# A nanobody against a DUF5611 domain-containing protein

Our target was a DUF5611 domain-containing protein from Methanomicrobiales.

Target sequence: MQEYPIKRGLTKDLETRAVSELKNCFGVAPEKTGKGYRIAFGALKRLDVIIGAGGKTVTIDTESDLSATDVVIIDTNKRFRKFLDAVTGFSTKERVKRAKSAAEG

Starting nanobody, numbered sequentially along the chain: EVQLVESGGGLVQAGDSLRLSCTASGRIFSRRIIAWFRQAPGKEREFVSVILRSGAYTDYADSVRGRFSISADSAKNTVYLQMNSLKPEDTAVYYCAVLPHKTGLISLFEKDYDHWGQGTQVTVSS

Modelled complex:
């Protein structure tokens, strides 16, 4: 389970953007859950997207398919990074840097 | 149990090459995703490179891209980091680490890696 901050200016419509980007990036319609949205795709038996208060964060929880092939893992990872980039407004490298700064801070 | 052992560190001069090895024992090499991290004196540990065990996917930190190359030899349960054109800034303890096999995503976050080697020192003199 990993929490990601949302870039200033993108917090207002986080939930709508998360739903649309799940469909855009993974090609599947999410199921609404009590705490957020859920899909299954590729190397992920389950990808849960939980919307944080005020649209300030999104929390990701996953369960992997251990039988997934390398091609499927690579494709799933590419789509997931694209999804997070679009939803959060930060690149993968920016997300790593921000996580380290928060731990230090 | 699971063990990772790094080797191949040493003292070299700027511009030299060095090859690090990370050898796994036990169930660790059922893990698909292996990475190198490094920690320079007085700094936080930082991502260097990651590989999907098959060799089909690799990624690098920008500071080493084009100079370092990661590879795997499944027969030897070993991952290598070839370090070319070494700079004094590359001086660090280098660690290999593996992601949990329940992870279907390729992470660059050190906190997601659950098994770590003891580290091998690389010192690059100018």
């Amino acid at each position: 389970m990993q929490e990601y901050p949302i870039k200033r200016g993108l917090t207002k419509d986080l939930e709508t953007r998360a739903v649309s980007e799940l469909k855009n990036c993974f090609g599947v319609a999410p199921e609404k859950t009590g705490k957020g949205y859920r899909i299954a795709f590729g190397a992920l038996k389950r990808l849960d997207v939980i919307i944080g208060a005020g649209g300030k964060t999104v929390t990701i929880d996953t369960e992997s398919d251990l039988s997934a092939t390398d091609v499927v893992i690579i494709d799933t990872n590419k789509r997931f990074r694209k999804f997070l980039d679009a939803v959060t407004g930060f690149s993968t490298k920016e997300r790593v840097k921000r996580a380290k700064s928060a731990a230090e801070g | 149990e699971v063990q990772l052992v790094e080797s191949g560190g040493g003292l070299v001069q700027a511009g030299d090459s060095l090859r690090l090895s990370c050898t796994a024992s036990g169930r660790i090499f059922s893990r698909r995703i292996i990475a190198w991290f490094r920690q320079a004196p007085g700094k936080e540990r930082e991502f260097v490179s990651v590989i999907l065990r098959s060799g089909a996917y690799t990624d690098y930190a920008d500071s080493v891209r084009g100079r370092f190359s990661i590879s795997a030899d499944s027969a030897k349960n070993t991952v290598y980091l070839q370090m070319n054109s070494l700079k004094p800034e590359d001086t660090a303890v280098y660690y290999c680490a593996v992601l949990p096999h329940k992870t279907g995503l390729i992470s660059l976050f050190e906190k997601d890696y659950d098994h770590w080697g003891q580290g091998t020192q690389v010192t690059v003199s100018s």

Every structure and binding outcome here came from computational prediction, and none was measured.

## The CDR3 loop

Let's begin with T103S in the binder's CDR3. This mutant was predicted to match the starting nanobody, which remained our working design, the best so far. Threonine only grazed the target's S64, and serine did the same, so the missing methyl group apparently had little to do.

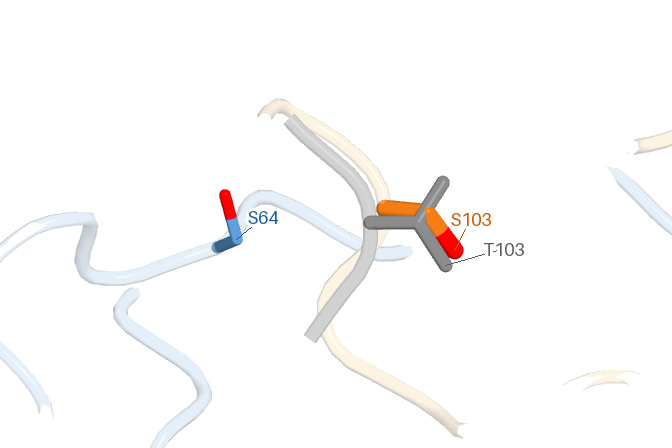
T103S beside the target's S64, with the old side chain in gray, the new one in orange and target residues in blue. In every panel, a dashed line is a polar contact in that particular model; the text follows the consensus of the predictions, so the two can differ.

Further along the loop came F109L. Relative to the working design, it made the modelled interaction stronger, and it was carried forward. Phenylalanine had rested against the target's Y4 and V96; leucine kept V96 and exchanged Y4 for Q2. Perhaps a smaller, flexible hydrophobic side chain settled more easily here than a rigid ring.

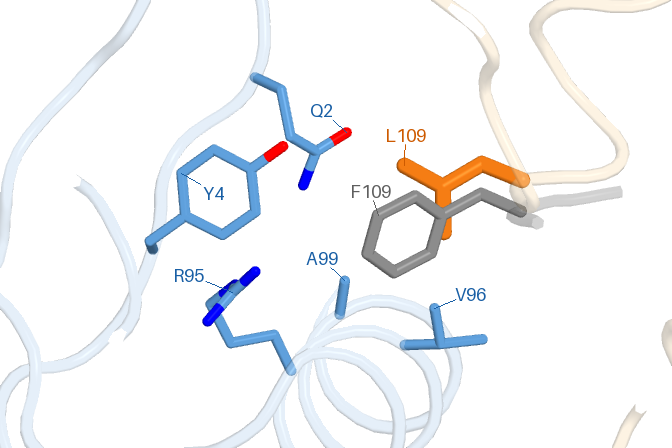
F109L with the target's Q2, Y4, V96 and A99.

The G104L mutant was built on that design. It was computed to be a far stronger binder, and it became the working design. Glycine had only brushed the target's A43, L44 and S64. Leucine packed against the target's S64, L66 and I73, while its backbone hydrogen-bonded to S64 and N77. It probably filled a partly hydrophobic hollow and steadied the loop. Elsewhere, the binder's L105 reached the target's T62, and the binder's D59 lost its salt bridge to the target's R81.

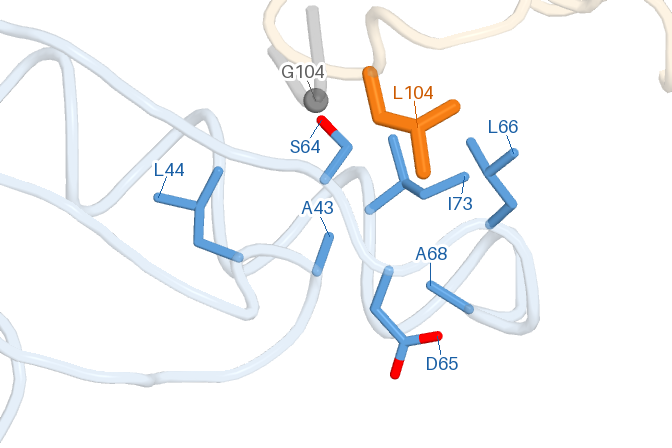
G104L among the target's A43, L44, S64, L66 and I73.

With H101R, the working design was matched in predicted binding, so histidine stayed. Both side chains made only glancing contact with the target's L66, and arginine's charge found no partner.

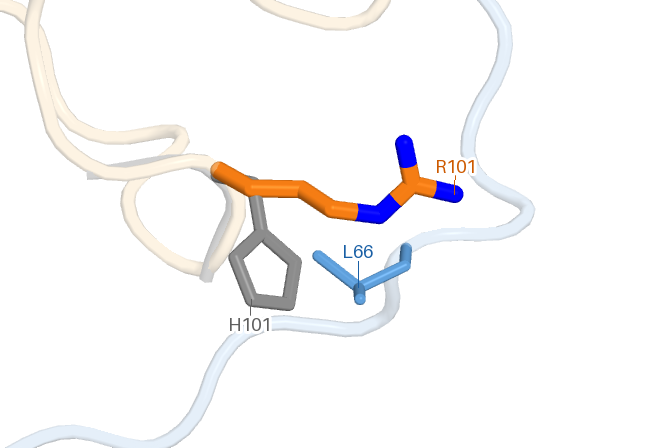
H101R beside the target's L66.

## Across the three loops

Over in CDR1, I28T made the modelled interaction neither stronger nor weaker, and it was set aside. Neither residue held a steady contact with the target, which may be why a more polar side chain went unnoticed.

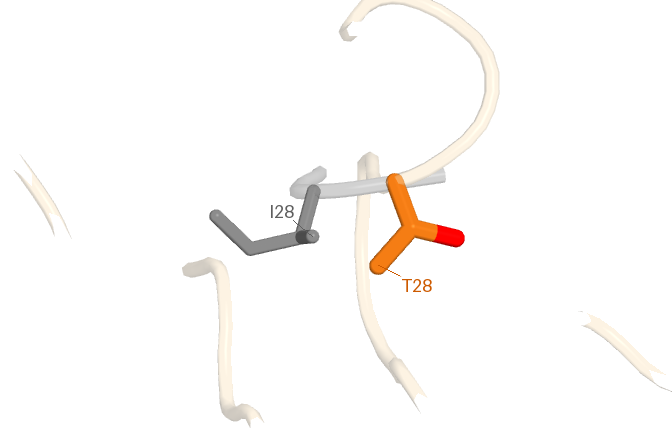
I28T, with no target residue close enough to draw.

Back in CDR3, the L104Y mutant was predicted to be the weaker binder, and leucine stayed. Tyrosine preserved leucine's packing and backbone hydrogen bonds, reached the target's A43 and A68, and hydrogen-bonded to the backbone of the target's L66. So why the setback? The binder's R32 lost its own hydrogen bond to that backbone, and the bulky ring may have crowded its neighbours. A longer list of contacts need not mean a better fit.

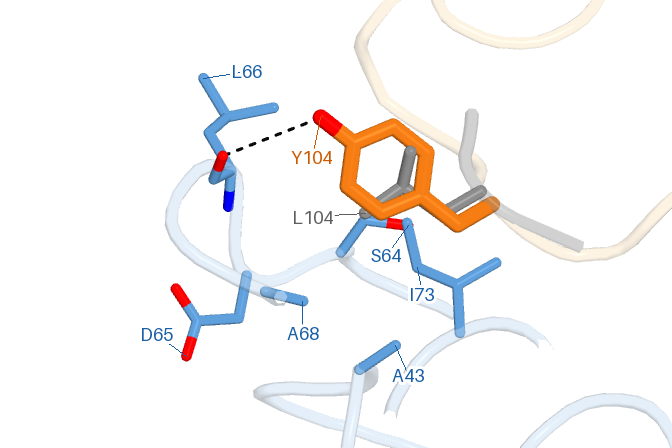
L104Y among the target's A43, S64, L66, A68 and I73.

L99Q, near the base of CDR3, left the mutant level with the working design in the prediction, and it was not taken up. Leucine had no lasting contact with the target, and glutamine made none either.

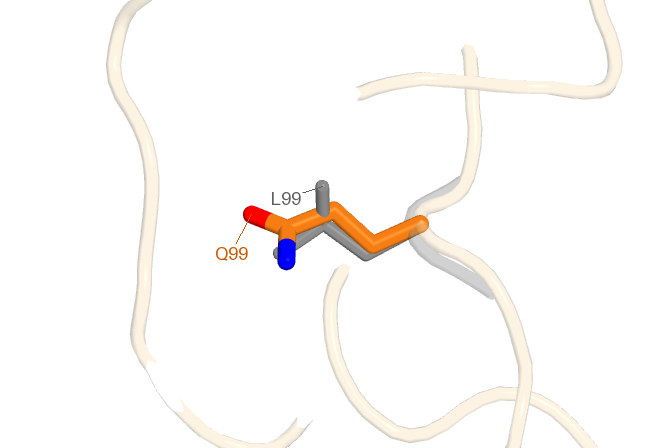
L99Q, with no target residue near enough to show.

In CDR2, A56V made no appreciable difference to computed binding, so alanine remained. Alanine lay against the target's D70, and valine extended that contact to I74. The added hydrophobic contact was apparently too small to matter.

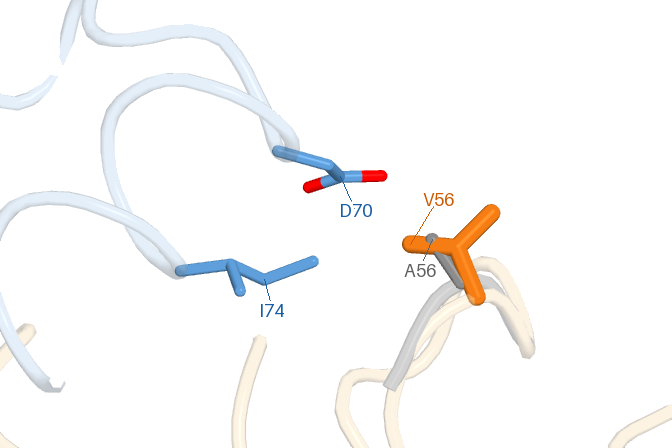
A56V with the target's D70 and I74.

The next mutant combined I28T, T58P, D59I and L99Q. It was predicted to be the stronger binder, and all four swaps entered the working design. Binder positions 28, 58 and 99 had no steady target contact before or after. D59 had none by now either, and isoleucine there just skimmed the target's R81. Nearby, the binder's Y57 gained packing against the target's K78.

Since I28T and L99Q had each been neutral alone, we might suspect the CDR2 pair, perhaps with proline stiffening the backbone beside Y57. But neither of that pair was tried alone, so no single swap could take the credit.

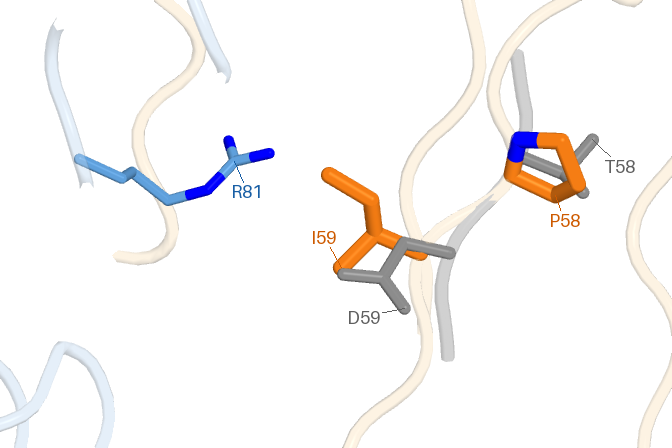
D59I and T58P with the target's R81.

Then came I59D, T103S, L104G and L109E together. The working design was predicted to outperform this mutant by a wide margin, and it stood. Aspartate restored the salt bridge to the target's R81, and serine still only grazed the target's S64. Glycine, however, gave up leucine's packing and backbone hydrogen bonds, while glutamate traded hydrophobic contact with the target's V96 and A99 for a hydrogen bond to Q2. The binder's R32 also lost a salt bridge to the target's D70. Given what G104L had done alone, reversing it probably contributed, though the shares could not be separated.

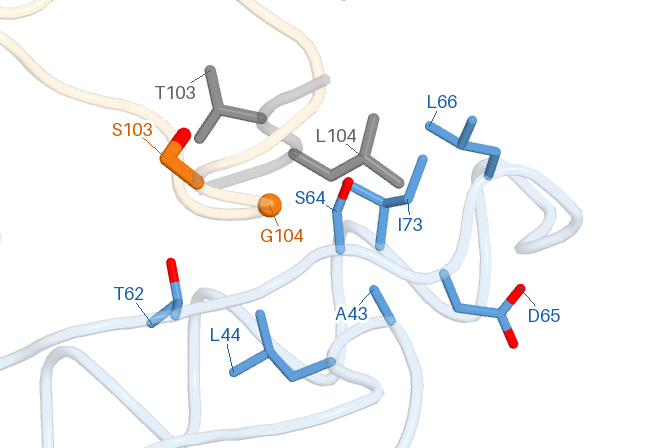
L104G and T103S with the target's A43, L44, S64, L66 and I73.

Another combination, S54R, Y57R, L108P and D112S, made the modelled interaction far weaker and was dropped. The binder's S54 had hydrogen-bonded to the target's D70, and its Y57 had engaged the target's I74, K78 and R81. Neither arginine found a steady contact. Proline kept leucine's contact with the target's V96, and the new serine hydrogen-bonded to Q2, but the binder's R32 lost its hold on the target's A68 and D70. A positive charge at 57 may have been unwelcome near the target's K78 and R81, although this mutant could not isolate that effect.

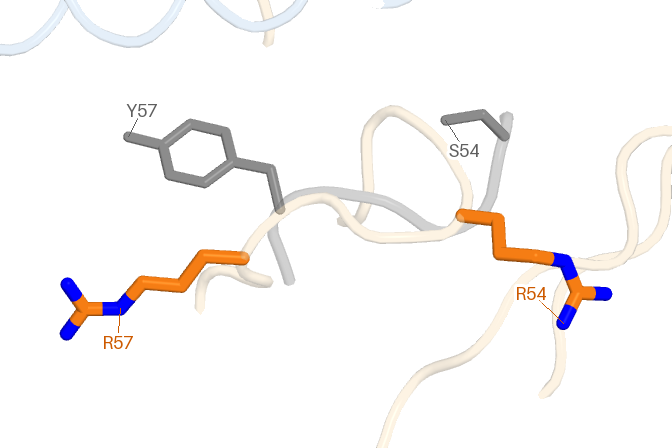
Y57R and S54R, with the old binder laid onto the new pose and no target residue close enough to draw.

## Binder positions 57 and 104

The Y57L mutant was computed to be the weaker binder, so tyrosine stayed. Leucine still packed on the target's I74 and picked up N77, but it lost the contact with K78 and the hydrogen bond to R81. The binder's L52 also slipped off the target's D70 and I74. Hydrophobicity alone seemed insufficient here, where tyrosine offered both a broad ring and a polar tip.

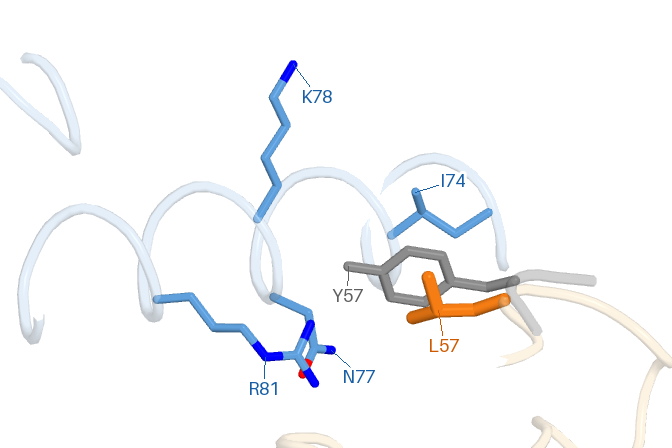
Y57L with the target's I74, N77, K78 and R81.

With L104D, the working design remained by far the better predicted binder. Aspartate kept the backbone hydrogen bonds and the packing on the target's S64 and I73, but lost A43 and L66. The binder's R32 salt bridge and some of its L52 packing went too. Burying a charge beside hydrophobic residues is costly, which probably explains much of the drop. Glycine, tyrosine and aspartate had now all fallen short of leucine, suggesting that both size and nonpolar character mattered.

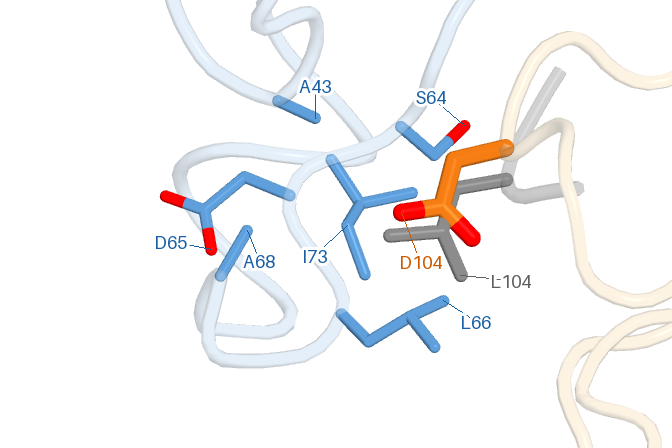
L104D among the target's A43, S64, L66, A68 and I73.

## CDR2 and the target helix around D70

L52I made the predicted interaction neither stronger nor weaker, and leucine was retained. Leucine lay across the target's D70, I73 and I74, whereas isoleucine held only I74. A similarly sized hydrophobic group against that residue was apparently enough.

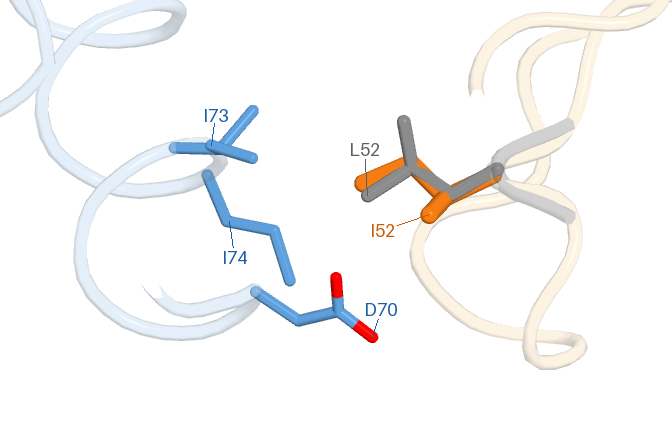
L52I with the target's D70, I73 and I74.

The S54K mutant was modelled as about equal to the working design, which stayed as it was. Serine's hydrogen bond to the target's D70 disappeared, and lysine hardly reached that residue, forming no salt bridge despite its opposite charge. The hydrogen bond therefore looked dispensable.

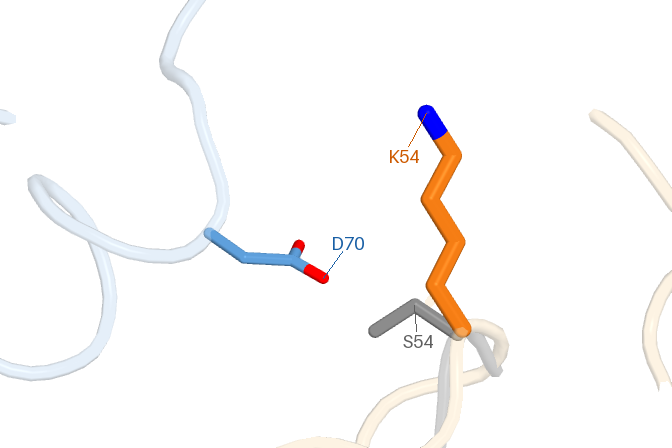
S54K beside the target's D70.

With L52N, the working design was predicted to be the better binder, and it was kept. Asparagine still touched the target's D70 and I74 but lost I73, and the binder's S54 lost its hydrogen bond. Those losses hardly explain the result, since L52I and S54K had shed the same contacts without harm. More likely, a polar amide was a poor partner for the target's hydrophobic I74.

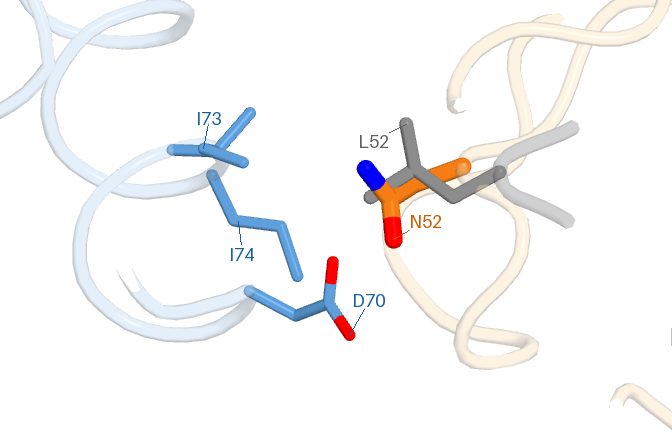
L52N with the target's D70, I73 and I74.

Together, L52F, S54N, T103Y and L109P weakened the computed interaction, and none was carried forward. Phenylalanine kept the target's I73 and I74 and exchanged D70 for N77. Asparagine preserved the hydrogen bond to the target's D70, and tyrosine, like threonine, only skirted S64. Proline gave up leucine's packing on the target's V96 and A99, and the binder's Y57 came away from the target's I74. Either loss of packing could have mattered, but the swaps could not be judged separately.

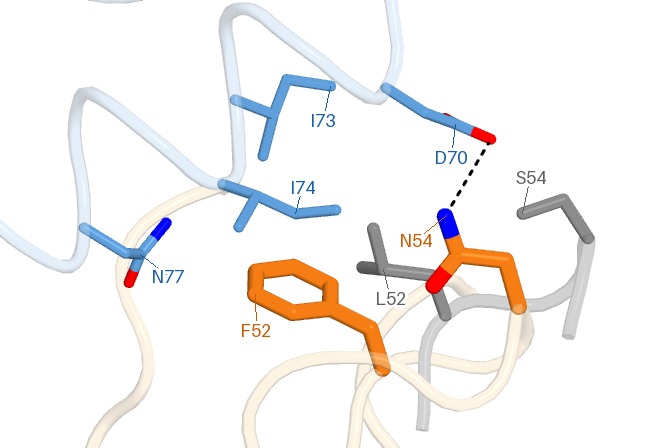
L52F and S54N with the target's D70, I73, I74 and N77.

The Y57T mutant was expected to bind more weakly than the working design, so tyrosine stayed again. Threonine touched only the target's I74, losing the packing on K78 and the hydrogen bond to R81. It had a hydroxyl, but presumably lacked the reach to use it. Like leucine, it did only part of tyrosine's job.

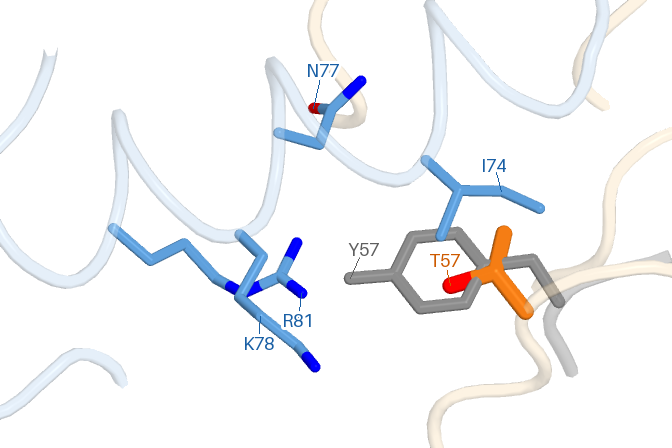
Y57T with the target's I74, N77, K78 and R81.

## What the target wants from a binder

The best design overall carried I28T, T58P, D59I, L99Q, G104L and F109L. It was predicted to bind far better than the starting nanobody, with a confidently modelled interface.

Final sequence: EVQLVESGGGLVQAGDSLRLSCTASGRTFSRRIIAWFRQAPGKEREFVSVILRSGAYPIYADSVRGRFSISADSAKNTVYLQMNSLKPEDTAVYYCAVQPHKTLLISLLEKDYDHWGQGTQVTVSS

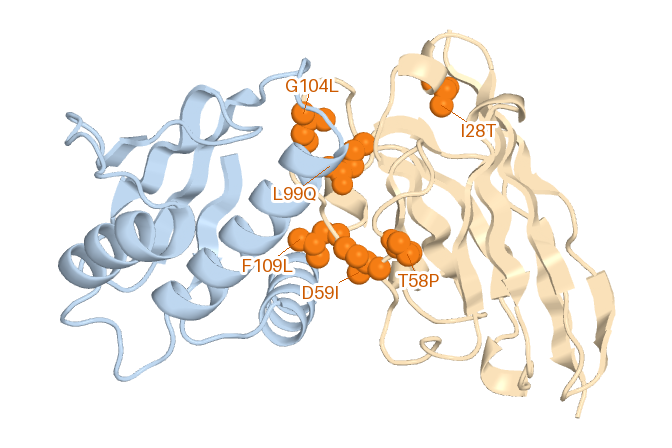
The whole final complex, with the target in pale blue, the binder in pale orange and side chains that differ from the start as orange spheres.

So what should we take away? Above all, the predictions favored a medium-sized hydrophobic side chain at binder position 104, with leucine sitting among the target's A43, S64, L66 and I73. They preferred leucine to phenylalanine at 109, against the target's V96 and A99. In CDR2, they favored tyrosine at 57, spanning the target's I74, K78 and R81, and leucine or isoleucine at 52, against I74.

Other binder residues supported the modelled interface without being varied alone. R32 held the target's D70 and the backbone of L66 and A68, while L105, I106 and L108 continued the hydrophobic face of CDR3. From the framework, R45 contacted the target's K100 and D62 paired with K93. Single swaps at binder positions 28, 54, 56, 99, 101 and 103 made little predicted difference.

The predictions argued against glycine, a bulky ring or a negative charge at 104, a polar amide at 52, and shorter replacements for the tyrosine at 57. On the whole, they favored well-fitted hydrophobic side chains over simply adding contacts.